# Substitutions in a minibinder against an archaeal NYN domain-containing protein

The target is an NYN domain-containing protein from Archaea.

Target sequence: MDRVMIFCDGSYLFHSLEEYGVRLHYGKLKEELSLGKKTIRALFYGSSPESKRPQQEAFHNALRHLGWDVKVYPLKEVEGKRSKEKQVDIALATDLLLYGHKDLYDIAVLITGDKDYKPAVWAVKEMGKLIKIAGFRKSVAMDLILEVGDENFIPLDDMLDRIKLKVVSKPGSG

Starting binder sequence: NPEDERKERETFDEAMAIVRAQGLDPAGDSDAQKEEFIREARAAGIDPLNETQLAIFALLQLFKELRQQ

Here is the predicted structure of the unmutated complex.
């Protein structure tokens, strides 16, 4: 049976979901992207601004309870903001390439829309492994879709009703 | 031109710093090694001013050597 690893770019997913005004159930997300196969690991790569750390710690702990390995990179000020986001991207790419080289998966599912991953996608294909991109049609780069091929693009749009958190009546704050 | 070369070398330095932050040791950074790396990346279709892709290219070269064993 094929072994799946899931690699989630947290920044991509957060920004894409803002446009839909929904939050996801990450257990259901993991279940859908397991493709009916054995999931070896599901990894979430995120950043945590200092001002929102308590809320984000609760979120990250919830992900861990749902079976995600969470790697968090703190955001520090200001003018270097882009390079800190690039740390998250490179951490994901490092694990993707290292685990592929070590033959720890047969199928990689990469949750991102950022075309900067194209060389890593190419390299995984050169290892003889299958790689798929999971993302929203409005935010995934066409170059990235072309790199994996249409049959290996998983539109999250089509599963949103199955993976979004249900609307819950918000209690009066307490 | 010298401005472009300076920007490309700065981008190289930033990309290698990110790779080192992952606990990896990218290949040497003499001026000649930087220029050759940038030339190879450009030949592979990578924009030398794209820090993320330069870092990924460095990872590919590191893992390429491991794969050859």
């Amino acid at each position: 049976m094929d072994r799946v690893m899931i690699f989630c770019d947290g920044s991509y997913l957060f920004h894409s979901l803002e446009e839909y005004g929904v939050r996801l159930h990450y257990g259901k997300l993991k279940e859908e992207l397991s493709l009916g196969k054995k999931t070896i690991r599901a990894l979430f790569y995120g950043s945590s601004p200092e001002s929102k750390r308590p809320q984000q710690e609760a979120f990250h702990n919830a992900l861990r309870h749902l079976g995600w390995d969470v790697k968090v990179y703190p955001l520090k000020e200001v003018e270097g903001k882009r390079s800190k986001e690039k740390q998250v991207d490179i951490a994901l790419a490092t694990d993707l390439l290292l685990y592929g080289h070590k033959d720890l998966y047969d199928i990689a599912v990469l949750i991102t829309g950022d075309k900067d991953y194209k060389p890593a996608v190419w390299a995984v294909k050169e290892m003889g492994k299958l790689i798929k991109i999971a993302g929203f049609r409005k935010s995934v780069a066409m170059d990235l879709i072309l790199e994996v091929g249409d049959e290996n693009f998983i539109p999250l749009d089509d599963m949103l009703d199955r993976i979004k958190l249900k609307v819950v009546s918000k209690p009066g704050s307490g | 031109n010298p401005e472009d070369e300076r920007k490309e070398r700065e981008t190289f330095d930033e990309a290698m710093a990110i790779v080192r932050a992952q606990g990896l040791d990218p290949a040497g950074d003499s001026d000649a090694q930087k220029e050759e790396f940038i030339r190879e990346a450009r030949a592979a279709g990578i924009d030398p001013l794209n820090e993320t892709q330069l870092a990924i290219f460095a990872l590919l070269q590191l893992f390429k050597e491991l794969r050859q064993q």

All structures and effects on binding described here are computed predictions, not laboratory measurements.

## 1. Gln22Tyr and Arg67Asn

Substituting Gln22Tyr and Arg67Asn in the starting binder gives a predicted loss. In helix 1, Gln22 rests against target Ile90 and Ala91; tyrosine keeps both contacts and adds a hydrogen bond to the backbone of target Gln87. In helix 3, Asn67 hydrogen-bonds to target His101, where arginine only packed. Binder Leu59, however, loses target Ala93. New hydrogen bonds need not improve a design, perhaps because polar groups must shed water to form them.

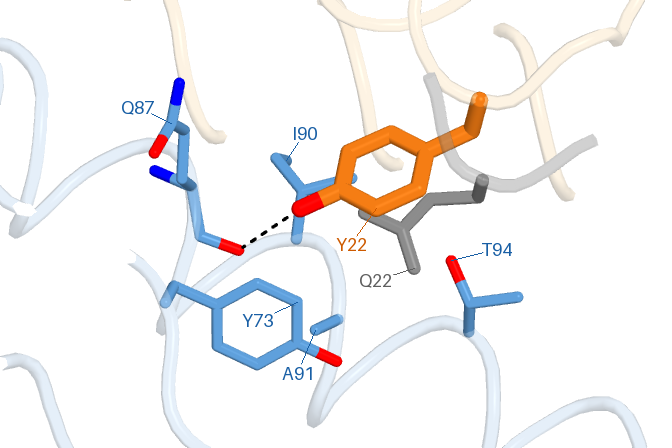
Gln22Tyr near target Gln87, Ile90 and Ala91, with the old side chain gray, the new one orange and target residues blue. Each close-up shows one of several predicted models, with close polar atoms joined by dashes; a bond that most other predictions lack is treated as absent in the text.

## 2. Asn50Asp and Gln53Phe

With Asn50Asp and Gln53Phe, predicted affinity falls sharply. Binder Asn50, in a loop, originally hydrogen-bonds to target Asp116, while Gln53 in helix 3 lies against target Asp116 and Pro119. The mutant cannot be placed reliably on the target. Repulsion between two aspartates is a plausible cause, although the bulky phenylalanine may also contribute.

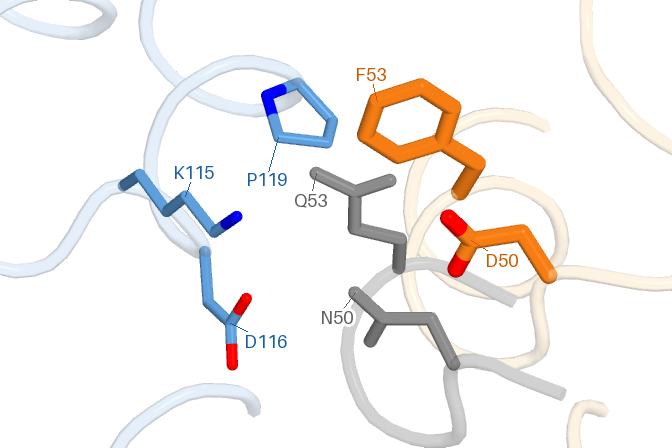
Gln53Phe and Asn50Asp with target Lys115, Asp116 and Pro119.

## 3. Glu51Ala and Ile56Leu

Glu51Ala and Ile56Leu, both in helix 3, bring a large predicted loss and leave the binding mode uncertain. Alanine cannot make the salt bridge that Glu51 forms with target Lys86. Ile56 sits among target Ile90, Ala93, Pro119 and Ala120, and leucine, though similarly hydrophobic, branches differently and may fit less well. Either change could be responsible.

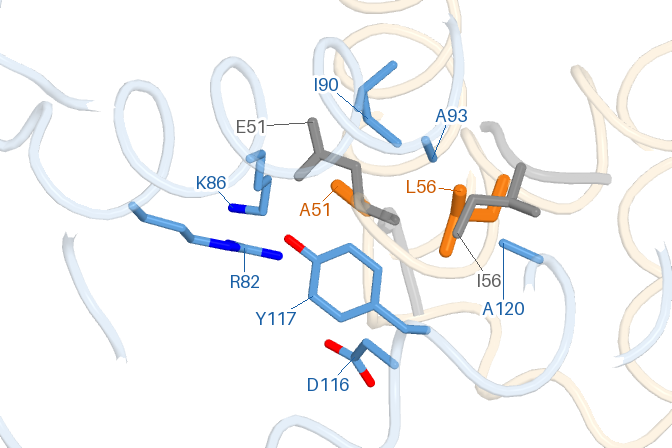
Ile56Leu and Glu51Ala with target Lys86, Ile90, Ala93 and Ala120.

## 4. Ile56Tyr and Leu59Arg

Combining Ile56Tyr with Leu59Arg makes predicted affinity fall. The original side chains share a nonpolar surface, with binder Leu59 covering target Ala93, Thr94 and Leu97. The mutant docks differently: Tyr56 meets target Arg137, Met142 and Phe153, while Arg59 touches that methionine and hydrogen-bonds to the target backbone at Arg137 and Val140. The original site probably has trouble accommodating a large ring and a charge together.

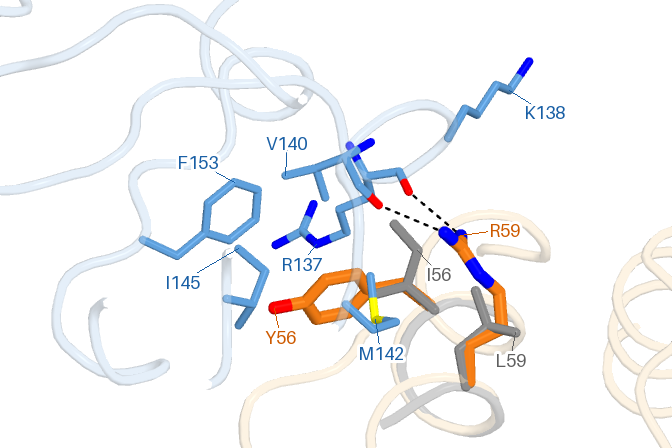
Ile56Tyr and Leu59Arg near target Arg137, Val140, Met142 and Phe153, with the old binder laid onto the new pose.

## 5. Ile56Trp and Leu60Phe

The pair Ile56Trp and Leu60Phe produces a large predicted loss. In the starting design, Leu60 extends the hydrophobic face of helix 3 onto target Leu97 and Ala123, one turn beyond binder Ile56. With two aromatic replacements, no dependable complex emerges. Both are still hydrophobic, so excess bulk is the likelier problem.

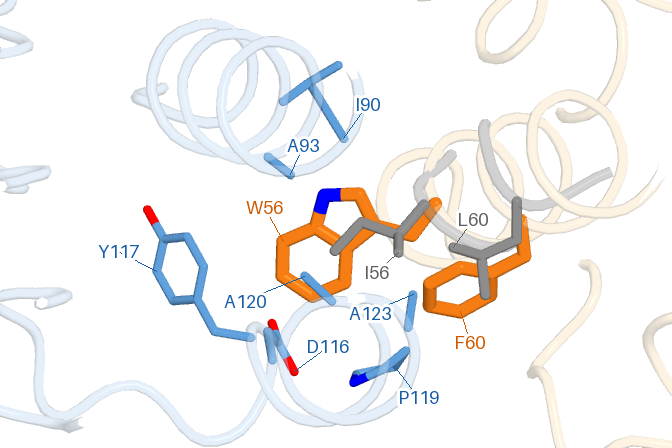
Ile56Trp and Leu60Phe with target Ile90, Ala93, Ala120 and Ala123.

## 6. Ala55Asp and Leu60Phe

When Ala55Asp accompanies Leu60Phe, predicted affinity falls steeply, and the model finds no convincing arrangement. Ala55 in helix 3 normally touches target Ile90, whose hydrocarbon side chain offers nothing to stabilize a carboxylate. That mismatch may matter, but it cannot be separated from the effect of phenylalanine. The starting binder remains the best design so far.

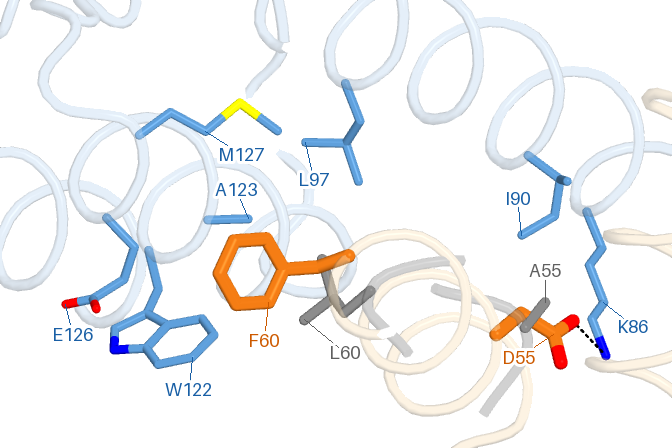
Leu60Phe and Ala55Asp with target Ile90, Leu97 and Ala123.

## 7. Glu8Met and Ala55Leu

Glu8Met together with Ala55Leu yields a predicted gain, and both are carried forward. Position 8 in helix 1 has no consistent target contact before or after. Leu55 keeps alanine's contact with target Ile90 and offers it more nonpolar surface, a reasonable explanation, though neither substitution is tested alone.

Nearby contacts shift too. Binder Ile18 and Gln22 leave target Ile90, and the glutamine trades target Ala91 for Leu98. Binder Thr52 gains target Asp89, and binder Arg67 reaches target Met127.

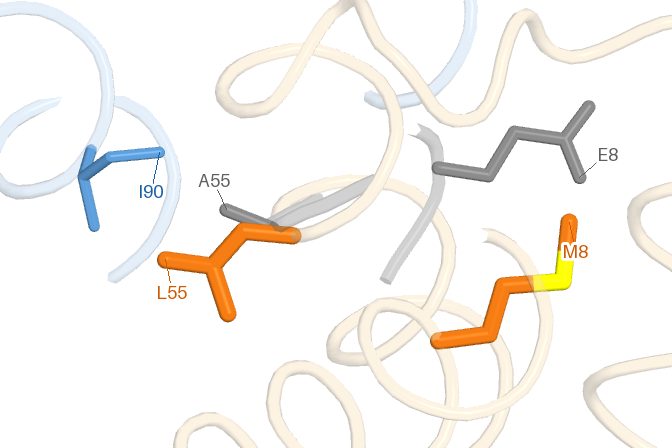
Ala55Leu and Glu8Met, shown with target Ile90.

## 8. Leu60Val and Leu66Pro

Adding Leu60Val and Leu66Pro makes predicted affinity rise, so this mutant becomes the best design so far. Leu60 contacted only target Ala123 in the preceding design, whereas valine nestles among target Leu97, Pro119, Trp122 and Ala123. The shorter side chain may let helix 3 sit more snugly. Near that helix's end, proline gives up leucine's faint contact with target His101, and binder Arg67 loses target Met127.

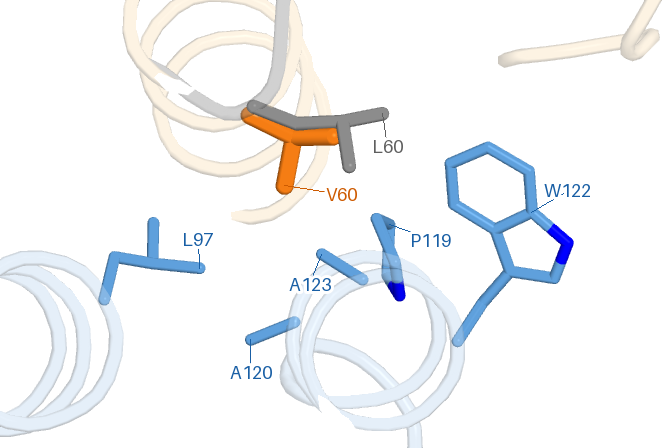
Leu60Val among target Leu97, Pro119, Trp122 and Ala123.

## 9. Glu14Asp and Phe57Leu

Glu14Asp and Phe57Leu lead to a predicted loss. In helix 1, Glu14 grazes target Lys86, which the shorter aspartate no longer reliably reaches. In helix 3, Leu57 still meets target Pro119, but aromatic rings often pair especially well with proline, so leucine may be a poorer partner. Binder Phe63 also loses target His101.

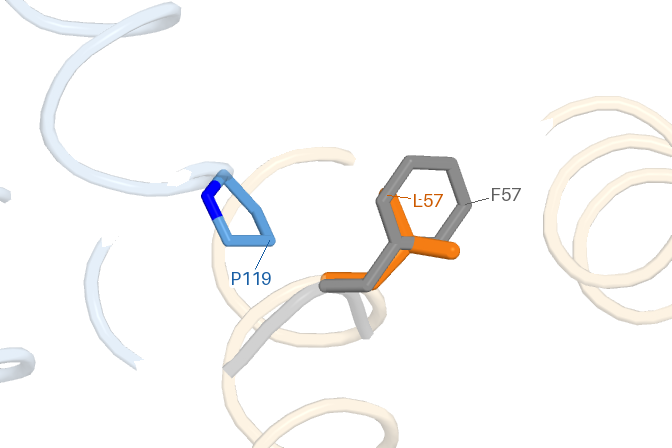
Phe57Leu beside target Pro119.

## 10. Phe57Ile and Leu59Phe

For Phe57Ile with Leu59Phe, the predicted loss is large, and no trustworthy bound structure results. Isoleucine removes the ring that lay against target Pro119. Leu59 only brushes target Ile90, Thr94 and Leu97, but light contact does not guarantee room for phenylalanine. Lost packing, crowding or both could explain the result.

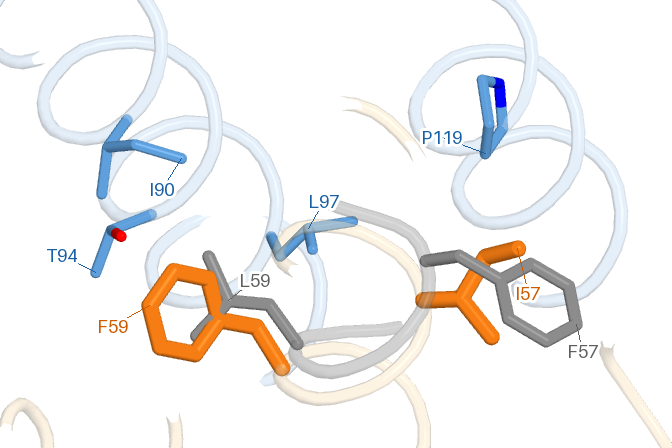
Leu59Phe and Phe57Ile with target Ile90, Thr94, Leu97 and Pro119.

## 11. Ile56Trp and Val60Leu

Under Ile56Trp and Val60Leu, predicted affinity falls a long way, and the binder's placement becomes uncertain. In the best design so far, Ile56 fits between target Ile90, Ala93, Tyr117 and Ala120. Leucine at binder position 60 allowed a defined complex earlier, which casts more suspicion on the oversized tryptophan, though losing valine probably costs something too.

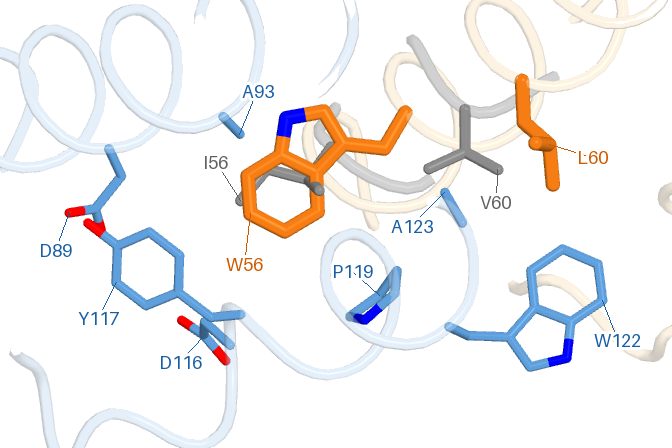
Ile56Trp and Val60Leu with target Ala93, Tyr117, Pro119 and Trp122.

## 12. Gln53Leu

Gln53Leu alone leaves predicted affinity about unchanged and is not kept. Leucine preserves the packing against target Asp116 and Pro119 but cannot make glutamine's hydrogen bond to the backbone of target Lys115. Either that bond contributes little, or nonpolar contact makes up for it.

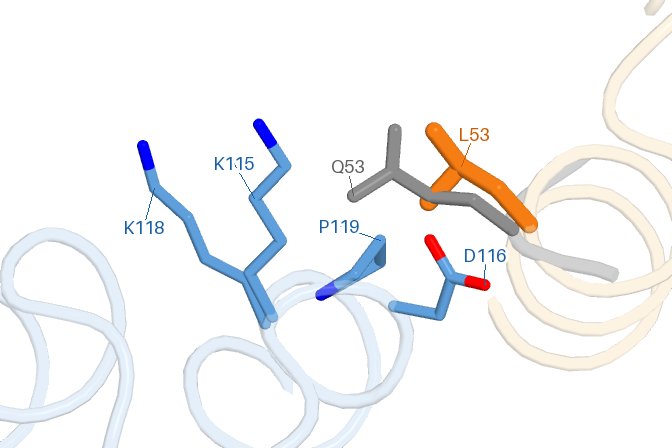
Gln53Leu near target Lys115, Asp116 and Pro119.

## 13. Glu51Gln and Val60Thr

Glu51Gln and Val60Thr give no clear predicted gain or loss, and neither is retained. Glu51 only skims target Lys86 in this design, as does glutamine, so its charge seems dispensable here. Threonine resembles valine in shape and keeps target Leu97, Pro119 and Ala123, although the contact with target Trp122 disappears.

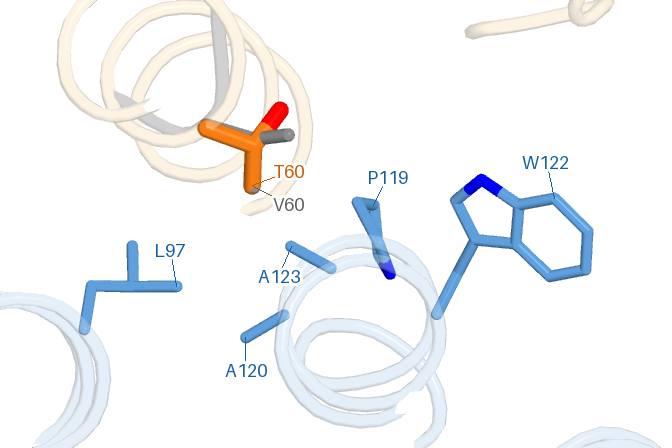
Val60Thr with target Leu97, Pro119, Trp122 and Ala123.

## 14. Gln53Gly and Val60Ala

After Gln53Gly and Val60Ala, predicted affinity holds roughly level, so the best design so far stands. Gly53 retains only a glancing contact with target Asp116, and Ala60 reaches just target Leu97 and Pro119. Adjustments elsewhere may compensate: the backbone of binder Phe63 hydrogen-bonds to target His101, and binder Ile56 exchanges target Ala120 for Asp116, which binder Thr52 releases.

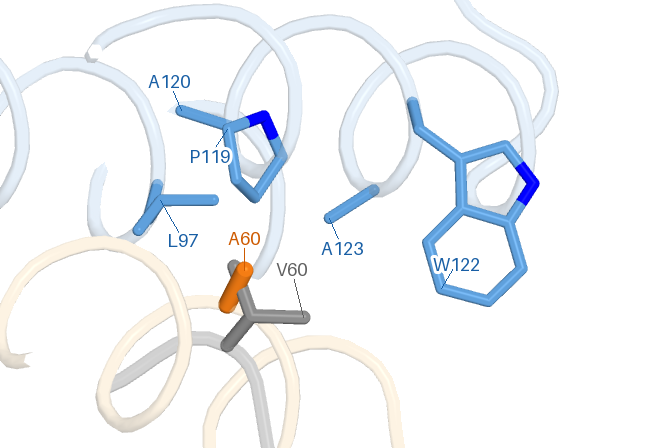
Val60Ala with target Leu97, Pro119, Trp122 and Ala123.

## 15. Gln22Tyr and Thr52Ile

The mutant carrying Gln22Tyr and Thr52Ile shows a predicted loss. Tyr22 keeps glutamine's contacts with target Thr94 and Leu98 and hydrogen-bonds to target Asp95. Early in helix 3, Ile52 adds target Lys86 to threonine's partners, Asp89 and Asp116, but those acidic groups may prefer a hydroxyl neighbor. Meanwhile, binder Phe63 trades target His101 for Thr94, which binder Ile18 loses.

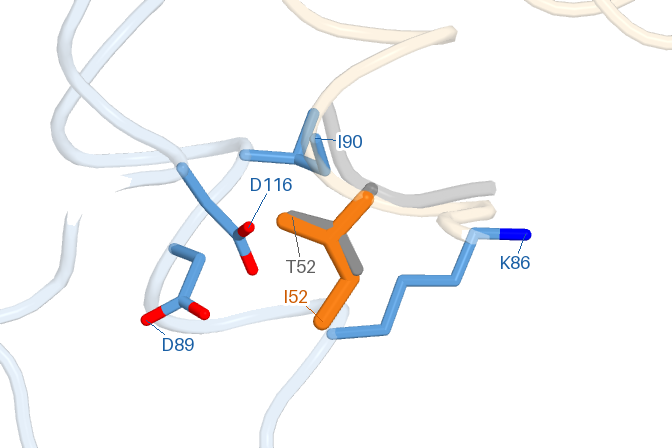
Thr52Ile among target Lys86, Asp89 and Asp116.

## 16. Pro66Leu

Pro66Leu restores the starting residue and brings a predicted gain, so it is kept. Proline had no stable target contact; leucine lightly touches target His101, and binder Arg67 regains target Met127. Because proline lacks the backbone NH needed for helical hydrogen bonding, the benefit may come from a better-formed end of helix 3. This design also differs from mutant 7 only by Leu60Val and outranks it, isolating valine as favorable.

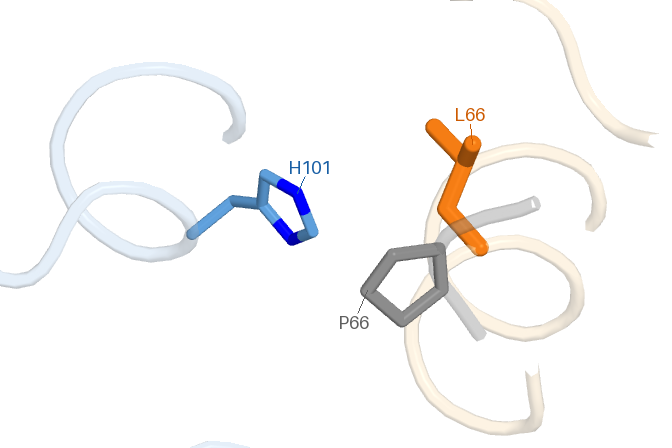
Pro66Leu beside target His101.

## The best design and what the target wants

Mutant 16 is the best overall, with a large predicted gain over the start. It carries Glu8Met, Ala55Leu and Leu60Val, and its interface is modelled with confidence.

Final binder sequence: NPEDERKMRETFDEAMAIVRAQGLDPAGDSDAQKEEFIREARAAGIDPLNETQLLIFALVQLFKELRQQ

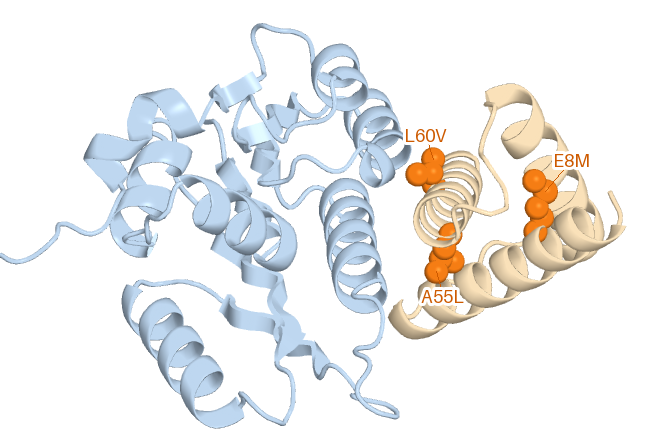
The final complex, with the target pale blue, the binder pale orange and side chains that differ from the start as orange spheres.

The predictions favor a closely fitted hydrophobic face on binder helix 3. Leu55 covers target Ile90, Ile56 sits among target Ile90, Ala93, Tyr117 and Ala120, and Phe57 lies against target Pro119. Farther along, binder Phe63 spans target Leu97, Leu98 and His101. Binder position 60 favors a small residue: valine outperforms leucine, and mutants with threonine or alanine do about as well as valine.

Around this core, the favored designs keep polar Asn50 and Thr52 facing target Asp116, and helix-friendly Leu66 beside the Arg67 that meets target Met127. Helix 1 adds Ile18 and Gln22 against target Thr94. Binder positions 51 and 53 appear more permissive, despite the final model's salt bridge to target Lys86 and hydrogen bond to target Lys115.

The predictions argue against proline at binder position 66. They also disfavor replacing Ile56 or Phe57, aromatic residues at 22, 59 or 60, isoleucine at 52, and new charges at 50, 55 or 59, although each of these warnings rests on paired substitutions.